The target is the Cgi121-like subunit of the KEOPS complex from Thermococcus.

Target sequence: MGGFEVIAVKVREAEKIVPKIGGDVQIVSAPCYEAVVHAAVLALRAFQRGTNRAKTLGGELLLRLSGRLQIKDAIKENGIKEGLNYLVIFDGGDPELKLKELGLRKANPVHCDPEKLKPLMEKSALVEAL

The starting design is a 79-residue minibinder: NKEKELINYVIKKFLKVLPPKLQKEFKETVKEVGKKLTPYVVLMIFLLIVLKSNVPGFDKDEALDLYEEMQKEVVKKSQ

Predicted structure:
């Protein structure tokens, strides 16, 4: 069984962090913690089945989170932005070491209101069906 | 009503794959939500319980397969 970590982080100078992320370590903007957890599970499971659309887990996460079919659109919608983001670690690395390497500080996650879960899960199900 | 039937169907499916300790936690958490319960909330409660668990012998992969199956069912039946 593969795993992942999701950590809320505060981002100030996103352009300085972009070159340091990708592959199995990604930073996403999202409406809430639960959106990221759901999308990360779907991305991991897509890779386990070989039904992934992106070449990396970080890319697949963005597709599943955004409901977009193209990475460039997914990045525009849910890519790293100034403010609250979520660091997602698929490679089994130490979260504290990753935070230090990226120059990031932990933040408090925002949790989804129940009514926000429906559109999030509907978007991700549409991507899987295609 | 159809939404309540869907909620009960999903809960029943999830209980069948959870070990007794997690069944208790799942039932208690669902009860705490009360009248705001929707099938999507049930899905998320299950997912978070599975992901944070460390019960020996629990097959998380089987549980996550069921999660994905139920997510597809909920989306289909909610349209």
């Amino acid at each position: 069984m593969g795993g992942f970590e999701v950590i809320a982080v505060k981002v100030r100078e996103a352009e300085k962090i972009v070159p340091k992320i990708g592959g199995d370590v990604q930073i996403v903007s999202a409406p809430c913690y639960e959106a990221v957890v759901h999308a990360a599970v779907l991305a991991l499971r897509a890779f386990q089945r070989g039904t992934n659309r992106a070449k990396t887990l970080g890319g697949e996460l963005l597709l599943r989170l955004s409901g977009r079919l193209q990475i460039k659109d997914a990045i525009k919608e849910n890519g790293i932005k100034e403010g609250l983001n979520y660091l997602v670690i698929f490679d089994g690395g130490d979260p504290e070491l990753k935070l230090k390497e990226l120059g990031l500080r932990k933040a408090n996650p925002v949790h989804c209101d129940p009514e926000k879960l429906k559109p999030l899960m509907e978007k991700s199900a549409l991507v899987e069906a295609l | 009503n159809k939404e309540k039937e869907l909620i009960n169907y999903v809960i029943k499916k999830f209980l069948k794959v959870l070990p007794p300790k997690l069944q208790k936690e799942f039932k208690e958490t669902v009860k705490e939500v009360g009248k705001k319960l929707t099938p999507y909330v049930v899905l998320m409660i299950f997912l978070l319980i599975v992901l944070k668990s460390n019960v020996p012998g629990f097959d998380k992969d089987e549980a996550l397969d069921l999660y994905e199956e139920m997510q597809k069912e909920v989306v289909k039946k909610s349209q």

The site on the target is mostly helical. One stretch presents Glu34, Val37, His38, Val41, Leu42, Arg45 and Arg49, with the N-terminal Met1 and Phe4 nearby, and another runs from Pro114 through Leu117 and Met121 to Ala125. The binder lays its helix 3 on the hydrophobic side chains, while helix 4 brings acidic residues to the arginines.

All structures and outcomes here are computed, so each verdict reflects a predicted interface and not an experiment. Every variant is a set of binder edits made on the template, the best design so far, and is compared with it.

## Variant 1

Leu51 to Gln, Leu64 to Ile and Lys72 to Pro together rank far lower. On helix 3, Leu51 lies against target Phe4 and Val41; glutamine stays by Phe4 and hydrogen-bonds to its backbone but leaves Val41. On helix 4, Ile64 adds target Met1 and Val41 to its contact with Arg45. Position 72 only grazes the target, but proline may distort the helix, which would fit binder Gln71 and Val75 losing their packing with target His38 and Ala125.

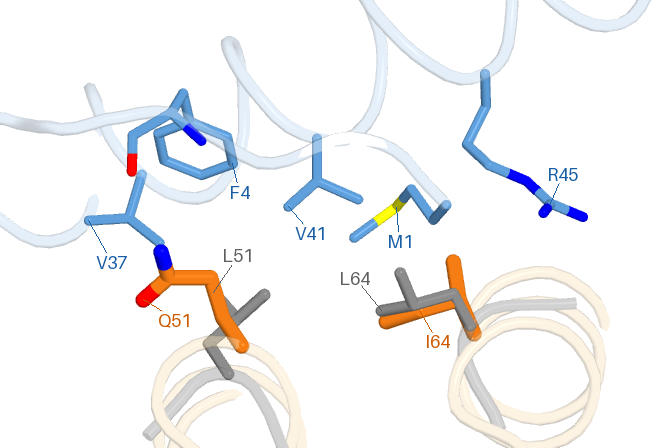
Leu51 to Gln and Leu64 to Ile near target Met1, Phe4, Val41 and Arg45, with old side chains gray, new ones orange and target residues blue. The close-ups each come from a single predicted structure, whose polar contacts are dashed; a bond that most other predictions lack is treated as absent in the text.

## Variant 2

With Met44 to Phe, Leu51 to Met and Tyr67 to Thr, the design comes out far behind in the prediction and has no reliable placement. In the template, Met44 of helix 3 fits among target Glu34, Leu117 and Met121, and Tyr67 of helix 4 hydrogen-bonds to target His38. A rigid ring may not fit where methionine bends, and threonine is probably too short to reach the histidine.

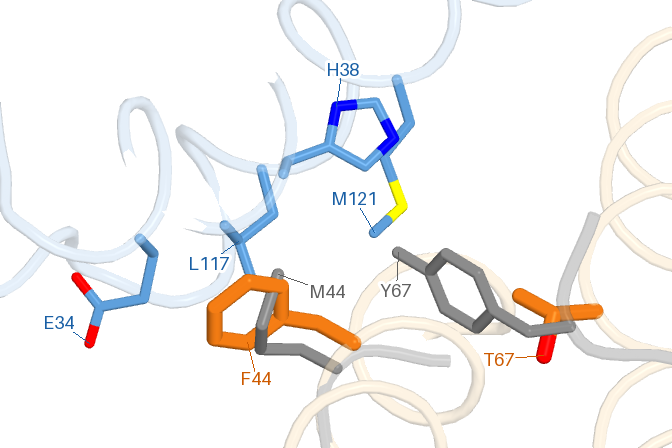
Met44 to Phe and Tyr67 to Thr with target Glu34, His38, Leu117 and Met121.

## Variant 3

Leu47 to Met, Leu51 to Phe and Lys72 to Arg are predicted to weaken binding greatly. Leu47, on helix 3, covers target Val37 and Val41; methionine exchanges Val41 for His38. Phe51 keeps target Phe4 but trades Val41 for Val37, and Arg72 finds no lasting partner. Both helix 3 positions thus leave target Val41, a plausible cost even though binder Leu64 now touches it.

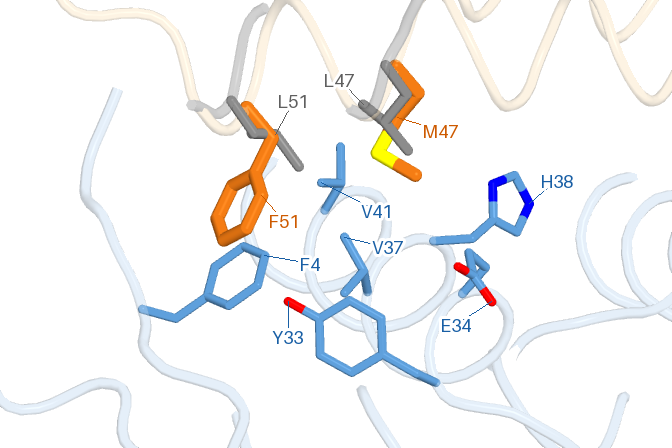
Leu47 to Met and Leu51 to Phe with target Phe4, Val37, His38 and Val41.

## Variant 4

The calculation strongly disfavors Leu43 to Phe, Leu48 to Ala and Leu64 to Tyr, and it cannot dock the variant with confidence. In the template, Leu43 rests on target Met121, Leu64 lies along target Arg45, and Leu48 only brushes the surface. The new rings may crowd positions that accommodate leucine, though the three effects cannot be separated.

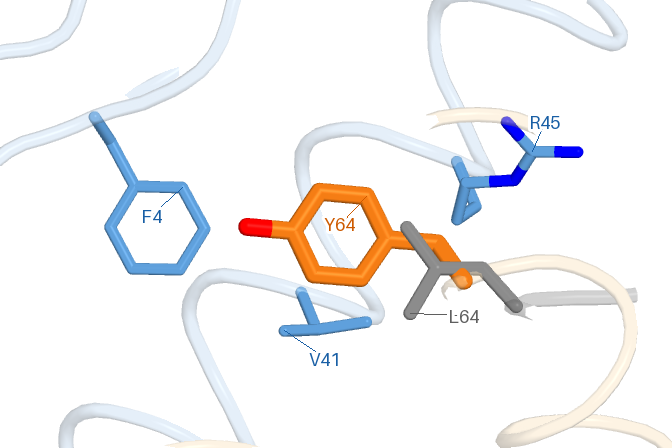
Leu64 to Tyr with target Phe4, Val41 and Arg45.

## Variant 5

Leu47 to Trp with Tyr67 to Lys ranks much lower, and the binding mode becomes uncertain. Tryptophan is probably too bulky for the space over target Val37 and Val41. Lysine, meanwhile, offers a flexible, charged chain where the tyrosine ring lay against target His38.

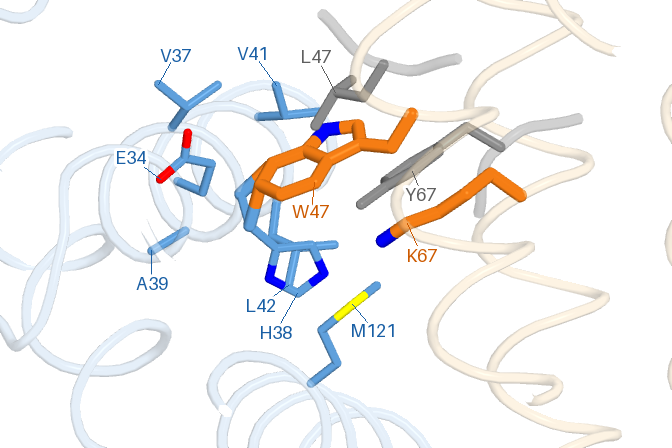
Leu47 to Trp and Tyr67 to Lys with target Val37, His38, Val41 and Met121.

## Variant 6

Lys60 to Glu and Leu64 to Glu, both on helix 4, are predicted to be highly deleterious. No dependable complex emerges. Lys60 has no stable partner in the template, whereas Leu64 lies against target Arg45. More acid near an arginine looks attractive, but binder Asp61, Asp65 and Glu68 already pair with it, so the edits may just crowd negative charges and remove a greasy contact.

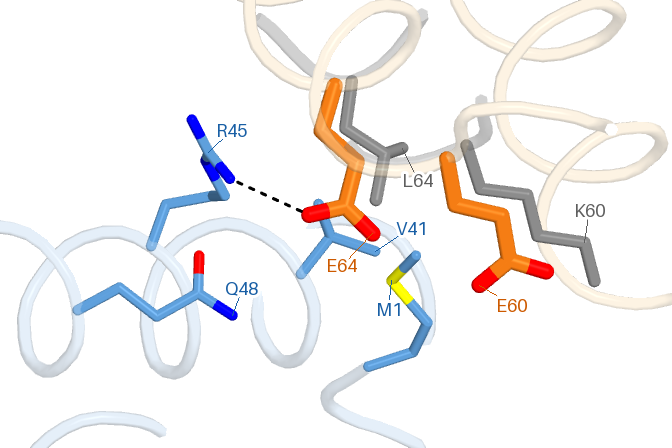
Leu64 to Glu and Lys60 to Glu with target Met1, Val41, Arg45 and Gln48.

## Variant 7

Tyr40 to Trp, Leu47 to Trp and Val75 to Asn leave the design far behind in the prediction, with its position unresolved. The template's Tyr40, on helix 3, covers target Leu117, Lys118 and Met121 and hydrogen-bonds to Glu122. Val75, on helix 4, touches target Glu122 and Ala125, where asparagine would be a more polar neighbor. Trp47 is shared with variant 5, so crowding there is again a suspect.

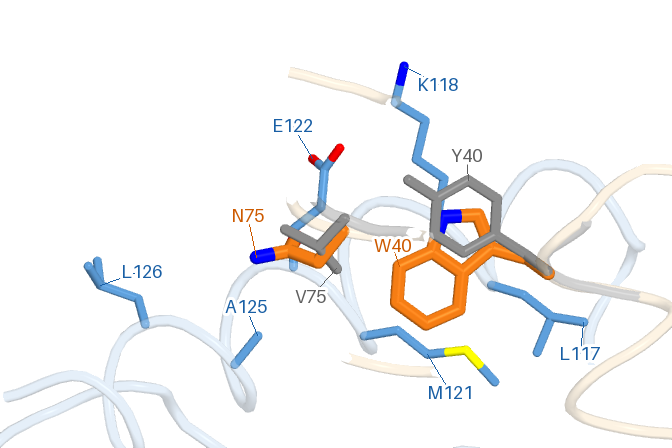
Tyr40 to Trp and Val75 to Asn, overlaid on the template's pose, with target Leu117, Lys118, Met121, Glu122 and Ala125.

## Variant 8

Tyr40 to Gln, Leu51 to Ile and Leu64 to Ile are heavily disfavored by the calculation. The binder has no trustworthy pose, so new contacts cannot be read. Glutamine removes the ring over target Leu117 and Met121, while the isoleucines branch close to the backbone and may fit differently against target Phe4, Val41 and Arg45. Which edit matters most is unclear.

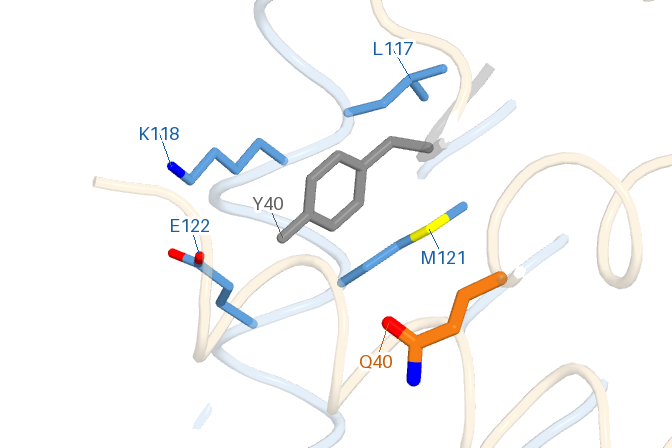
Tyr40 to Gln, overlaid on the template's pose, with target Leu117, Lys118, Met121 and Glu122.

## Variant 9

Tyr40 to Trp with Tyr67 to His is predicted to be neutral, so the template stays. Trp40 covers the same target patch as tyrosine and leans on Glu122 without a hydrogen bond. His67 hardly reaches target His38, but binder Gln71 now hydrogen-bonds to it, perhaps compensating. Since Trp40 is tolerated here, the other edits are likelier explanations for variant 7.

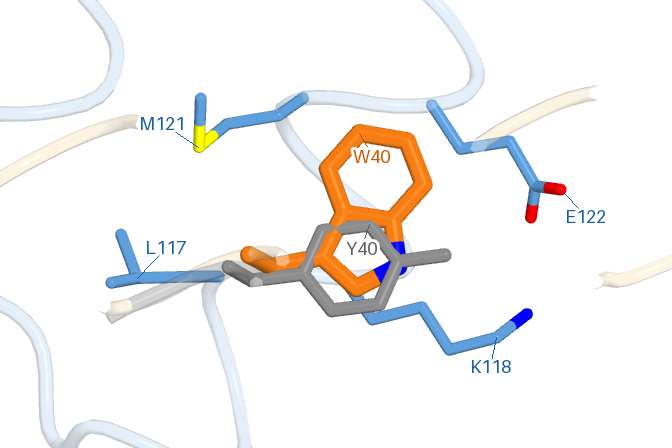
Tyr40 to Trp with target Leu117, Lys118, Met121 and Glu122.

## Variant 10

Binder Val41 to Leu and Leu51 to Ala rank far lower and give no convincing docked structure. The binder's Val41, on helix 3, touches target Pro114, where leucine needs more room. Alanine at 51 is probably too short to span target Phe4 and Val41, leaving that hydrophobic patch exposed.

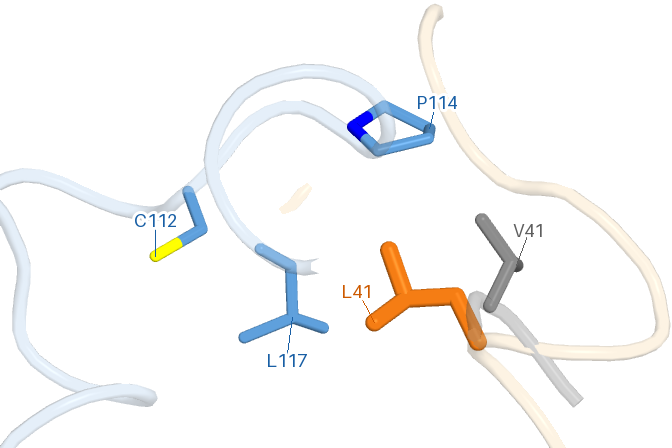
Binder Val41 to Leu with target Cys112, Pro114 and Leu117.

## Variant 11

A large loss of binding is predicted for Leu48 to Phe with Asp61 to Tyr, and the orientation is poorly defined. Leu48, on helix 3, only skims target Tyr33, Glu34 and Val37. Asp61 does much more, touching target Met1 and holding Arg45 through a salt bridge and a backbone hydrogen bond. Tyrosine cannot form that salt bridge, making it the likelier cause.

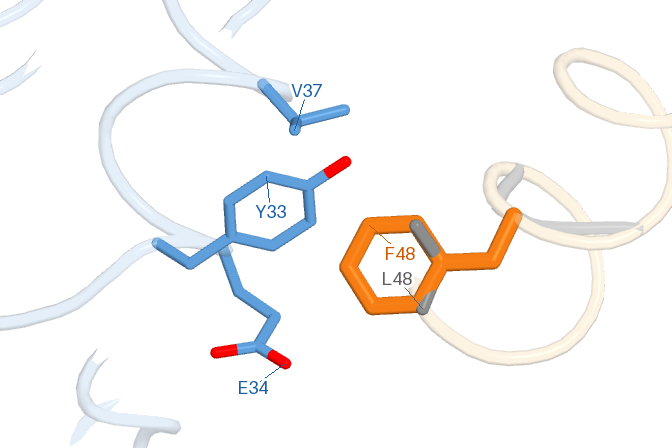
Leu48 to Phe, overlaid on the template's pose, with target Tyr33, Glu34 and Val37.

## Variant 12

Lys60 to Phe, Asp65 to Trp and Val75 to Tyr come out well behind in the prediction, without a settled pose. All three put aromatic rings on helix 4. Trp65 removes a charge partner of target Arg45, Tyr75 may overfill the space by target Glu122 and Ala125, and Phe60 replaces a residue with no consistent contact.

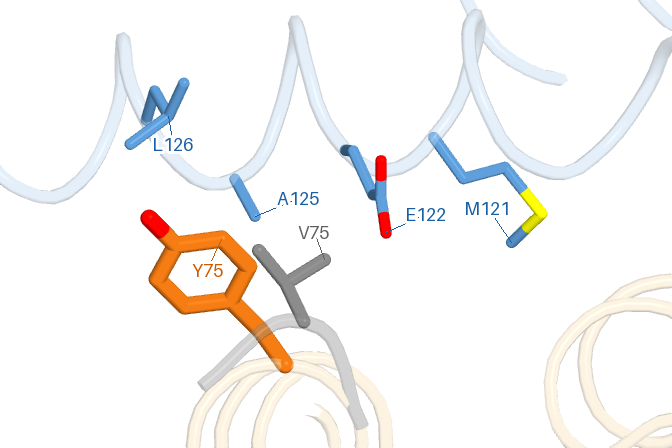
Val75 to Tyr with target Met121, Glu122, Ala125 and Leu126.

## Variant 13

Leu47 to Lys plus Asp65 to Ala is predicted to be very deleterious. Again the binder cannot be placed reliably. Lysine would bring a charge onto target Val37 and Val41, where burying it should be costly, and alanine gives up the salt bridge to target Arg45.

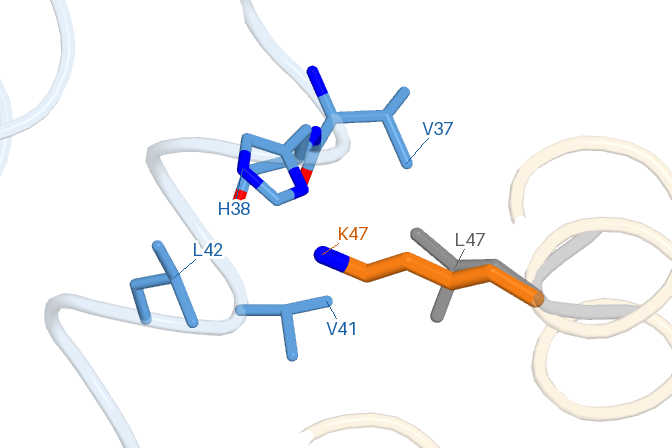
Leu47 to Lys, overlaid on the template's pose, with target Val37, His38, Val41 and Leu42.

## Variant 14

The calculation ranks Leu47 to Tyr with Asp65 to Glu far lower and finds no firm binding mode. Glutamate keeps the charge facing target Arg45, although its extra length could alter the pairing. Tyrosine is the more drastic change, and like tryptophan it may be too large for the space over target Val37 and Val41.

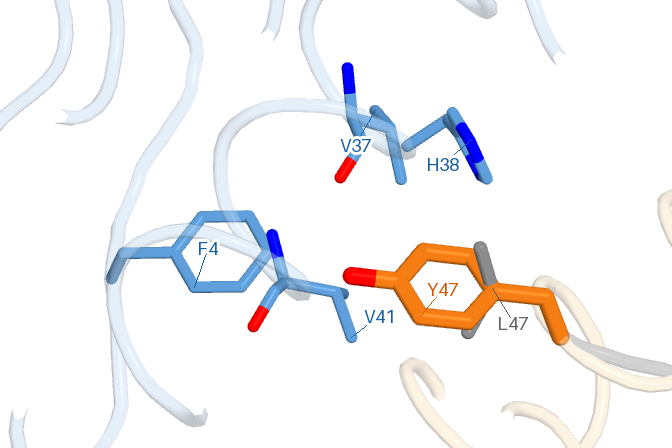
Leu47 to Tyr, overlaid on the template's pose, with target Phe4, Val37, His38 and Val41.

## Variant 15

Binder Val41 to Leu with Leu47 to Met is predicted to weaken binding substantially. Leu41 still touches target Pro114, and Met47 keeps target Val37 and Val41 while adding His38. These contacts do not explain the drop. Each edit has appeared in another poorly ranked variant, which suggests that the exact side-chain shape matters.

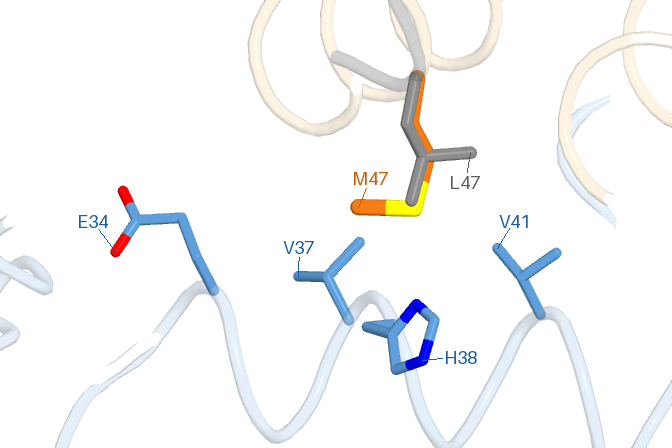
Leu47 to Met with target Glu34, Val37, His38 and Val41.

## Variant 16

Asp61 to Glu and Lys72 to Ala fall far behind in the prediction. Glu61 retains the salt bridge to target Arg45 but loses the backbone hydrogen bond and the contact with target Met1. Ala72 stays clear of the target. The binder also shifts, and its Met44 leaves target Met121. Charge alone seems insufficient at 61, where aspartate's shorter reach may help set the pose.

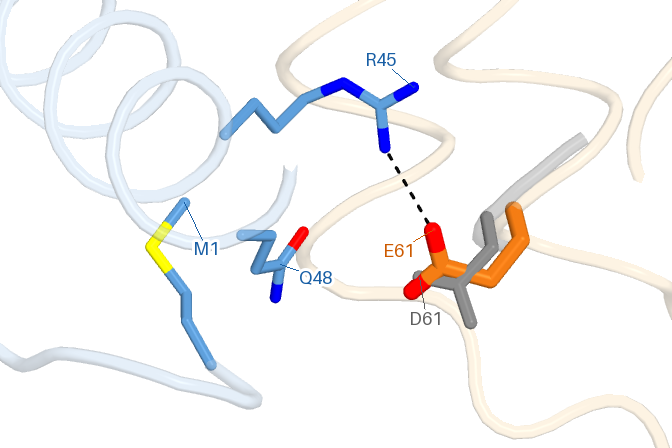
Asp61 to Glu with target Met1, Arg45 and Gln48.

## Variant 17

Tyr40 to Asn, Leu48 to Lys and Val75 to Ile rank higher, and all three pass into the new template. Lys48 turns a glancing contact into packing and a salt bridge with target Glu34. Asn40 stays on target Leu117, Lys118 and Met121 but loses the hydrogen bond to Glu122, while Ile75 keeps target Glu122 and leaves Ala125. Binder Gln71 also trades packing against target His38 for a hydrogen bond. The new charge pair is the most plausible gain, though it is not tested alone.

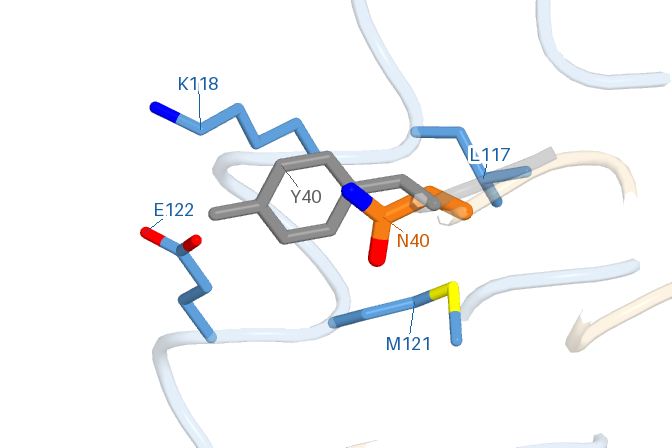
Tyr40 to Asn with target Leu117, Lys118, Met121 and Glu122.

## Variant 18

Asn40 to Tyr and Gln71 to Tyr are predicted to strengthen binding greatly, and both are carried forward. Tyr40 recovers its hydrogen bond to target Glu122. On helix 4, Gln71 hydrogen-bonds to target His38 and the Met121 backbone. Tyr71 keeps those bonds, adds one to the Ala125 backbone, and fits its ring among target His38, Leu42, Met121 and Ala125. Tyrosine seems suited to a spot that offers both nonpolar surface and polar partners, but the two edits share the credit.

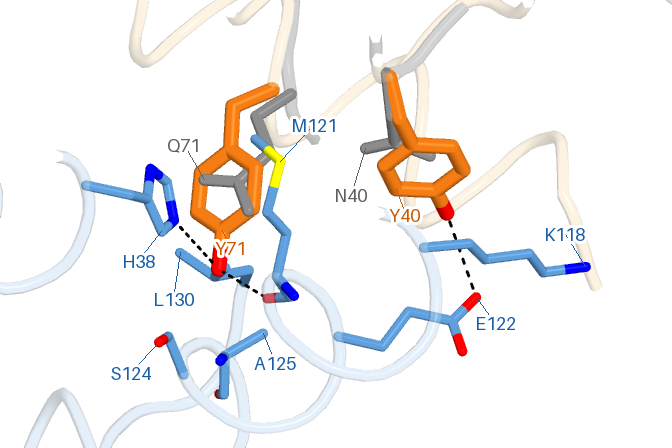
Gln71 to Tyr and Asn40 to Tyr with target His38, Lys118, Met121, Glu122 and Ala125.

## Variant 19

Val33 to Met, Lys48 to Phe and Ile75 to Val rank about level with the template and are not kept. Met33 reaches target Pro114 from helix 2, where valine made no lasting contact, and Val75 regains target Ala125. Phe48 gives up the salt bridge but spreads over target Tyr33, Glu34 and Val37. Added packing may offset the lost charge pair, and the tolerance of Phe48 supports suspecting Tyr61 in variant 11.

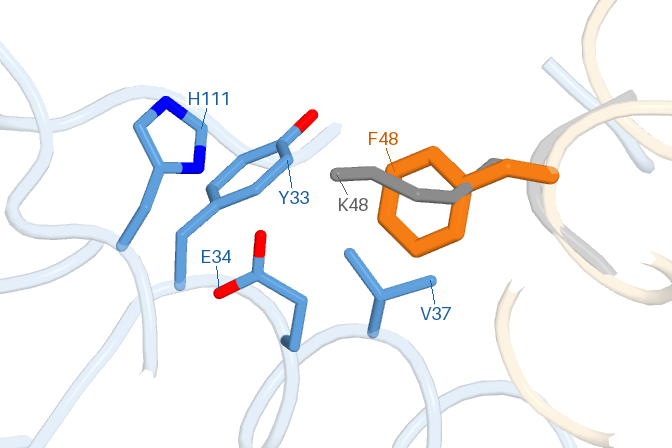
Lys48 to Phe with target Tyr33, Glu34, Val37 and His111.

## What this target wants

The best design is variant 18, which ranks far above the start and has a confidently predicted interface. Its net edits are Leu48 to Lys, Gln71 to Tyr and Val75 to Ile.

Final sequence: NKEKELINYVIKKFLKVLPPKLQKEFKETVKEVGKKLTPYVVLMIFLKIVLKSNVPGFDKDEALDLYEEMYKEVIKKSQ

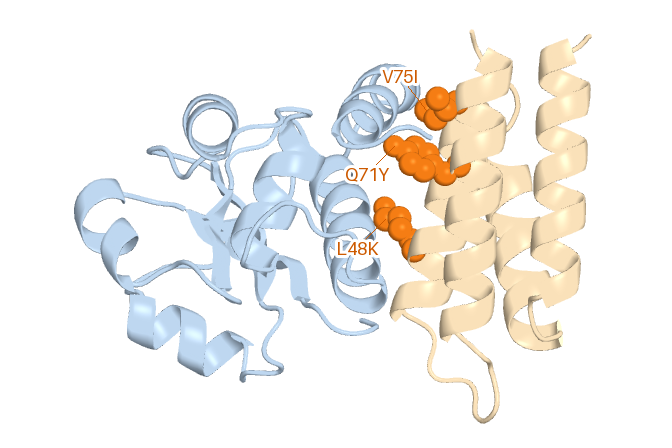
The final complex, with the target pale blue, the binder pale orange and the side chains that differ from the start as orange spheres.

Because edits always come in groups, preferences at single positions are inferences. On helix 3, the predictions favor keeping the binder's hydrophobic face: Val41 against target Pro114, Leu43 and Met44 against target Met121, and Leu47 and Leu51 over target Val41, with Leu51 also meeting Phe4. Every variant that changes one of these ranks far lower, even with conservative replacements. Position 48 is more flexible, accepting lysine paired with target Glu34 or, in the last variant, phenylalanine.

On helix 4, the predictions favor Asp61, Asp65 and Glu68 around target Arg45, with Glu68 also reaching Arg49 and Leu64 lying alongside. Position 75 takes a compact aliphatic residue, valine or isoleucine. Tyrosines supply both packing and hydrogen bonds, with binder Tyr40 at target Glu122, Tyr67 at His38, and Tyr71 bridging His38 to Met121 and Ala125, although positions 40 and 67 tolerate some substitution.

The calculations argue against bulk or charge at binder position 47, reshaping the leucines at 51 and 64, removing or lengthening the aspartates that face target Arg45, and putting proline into helix 4.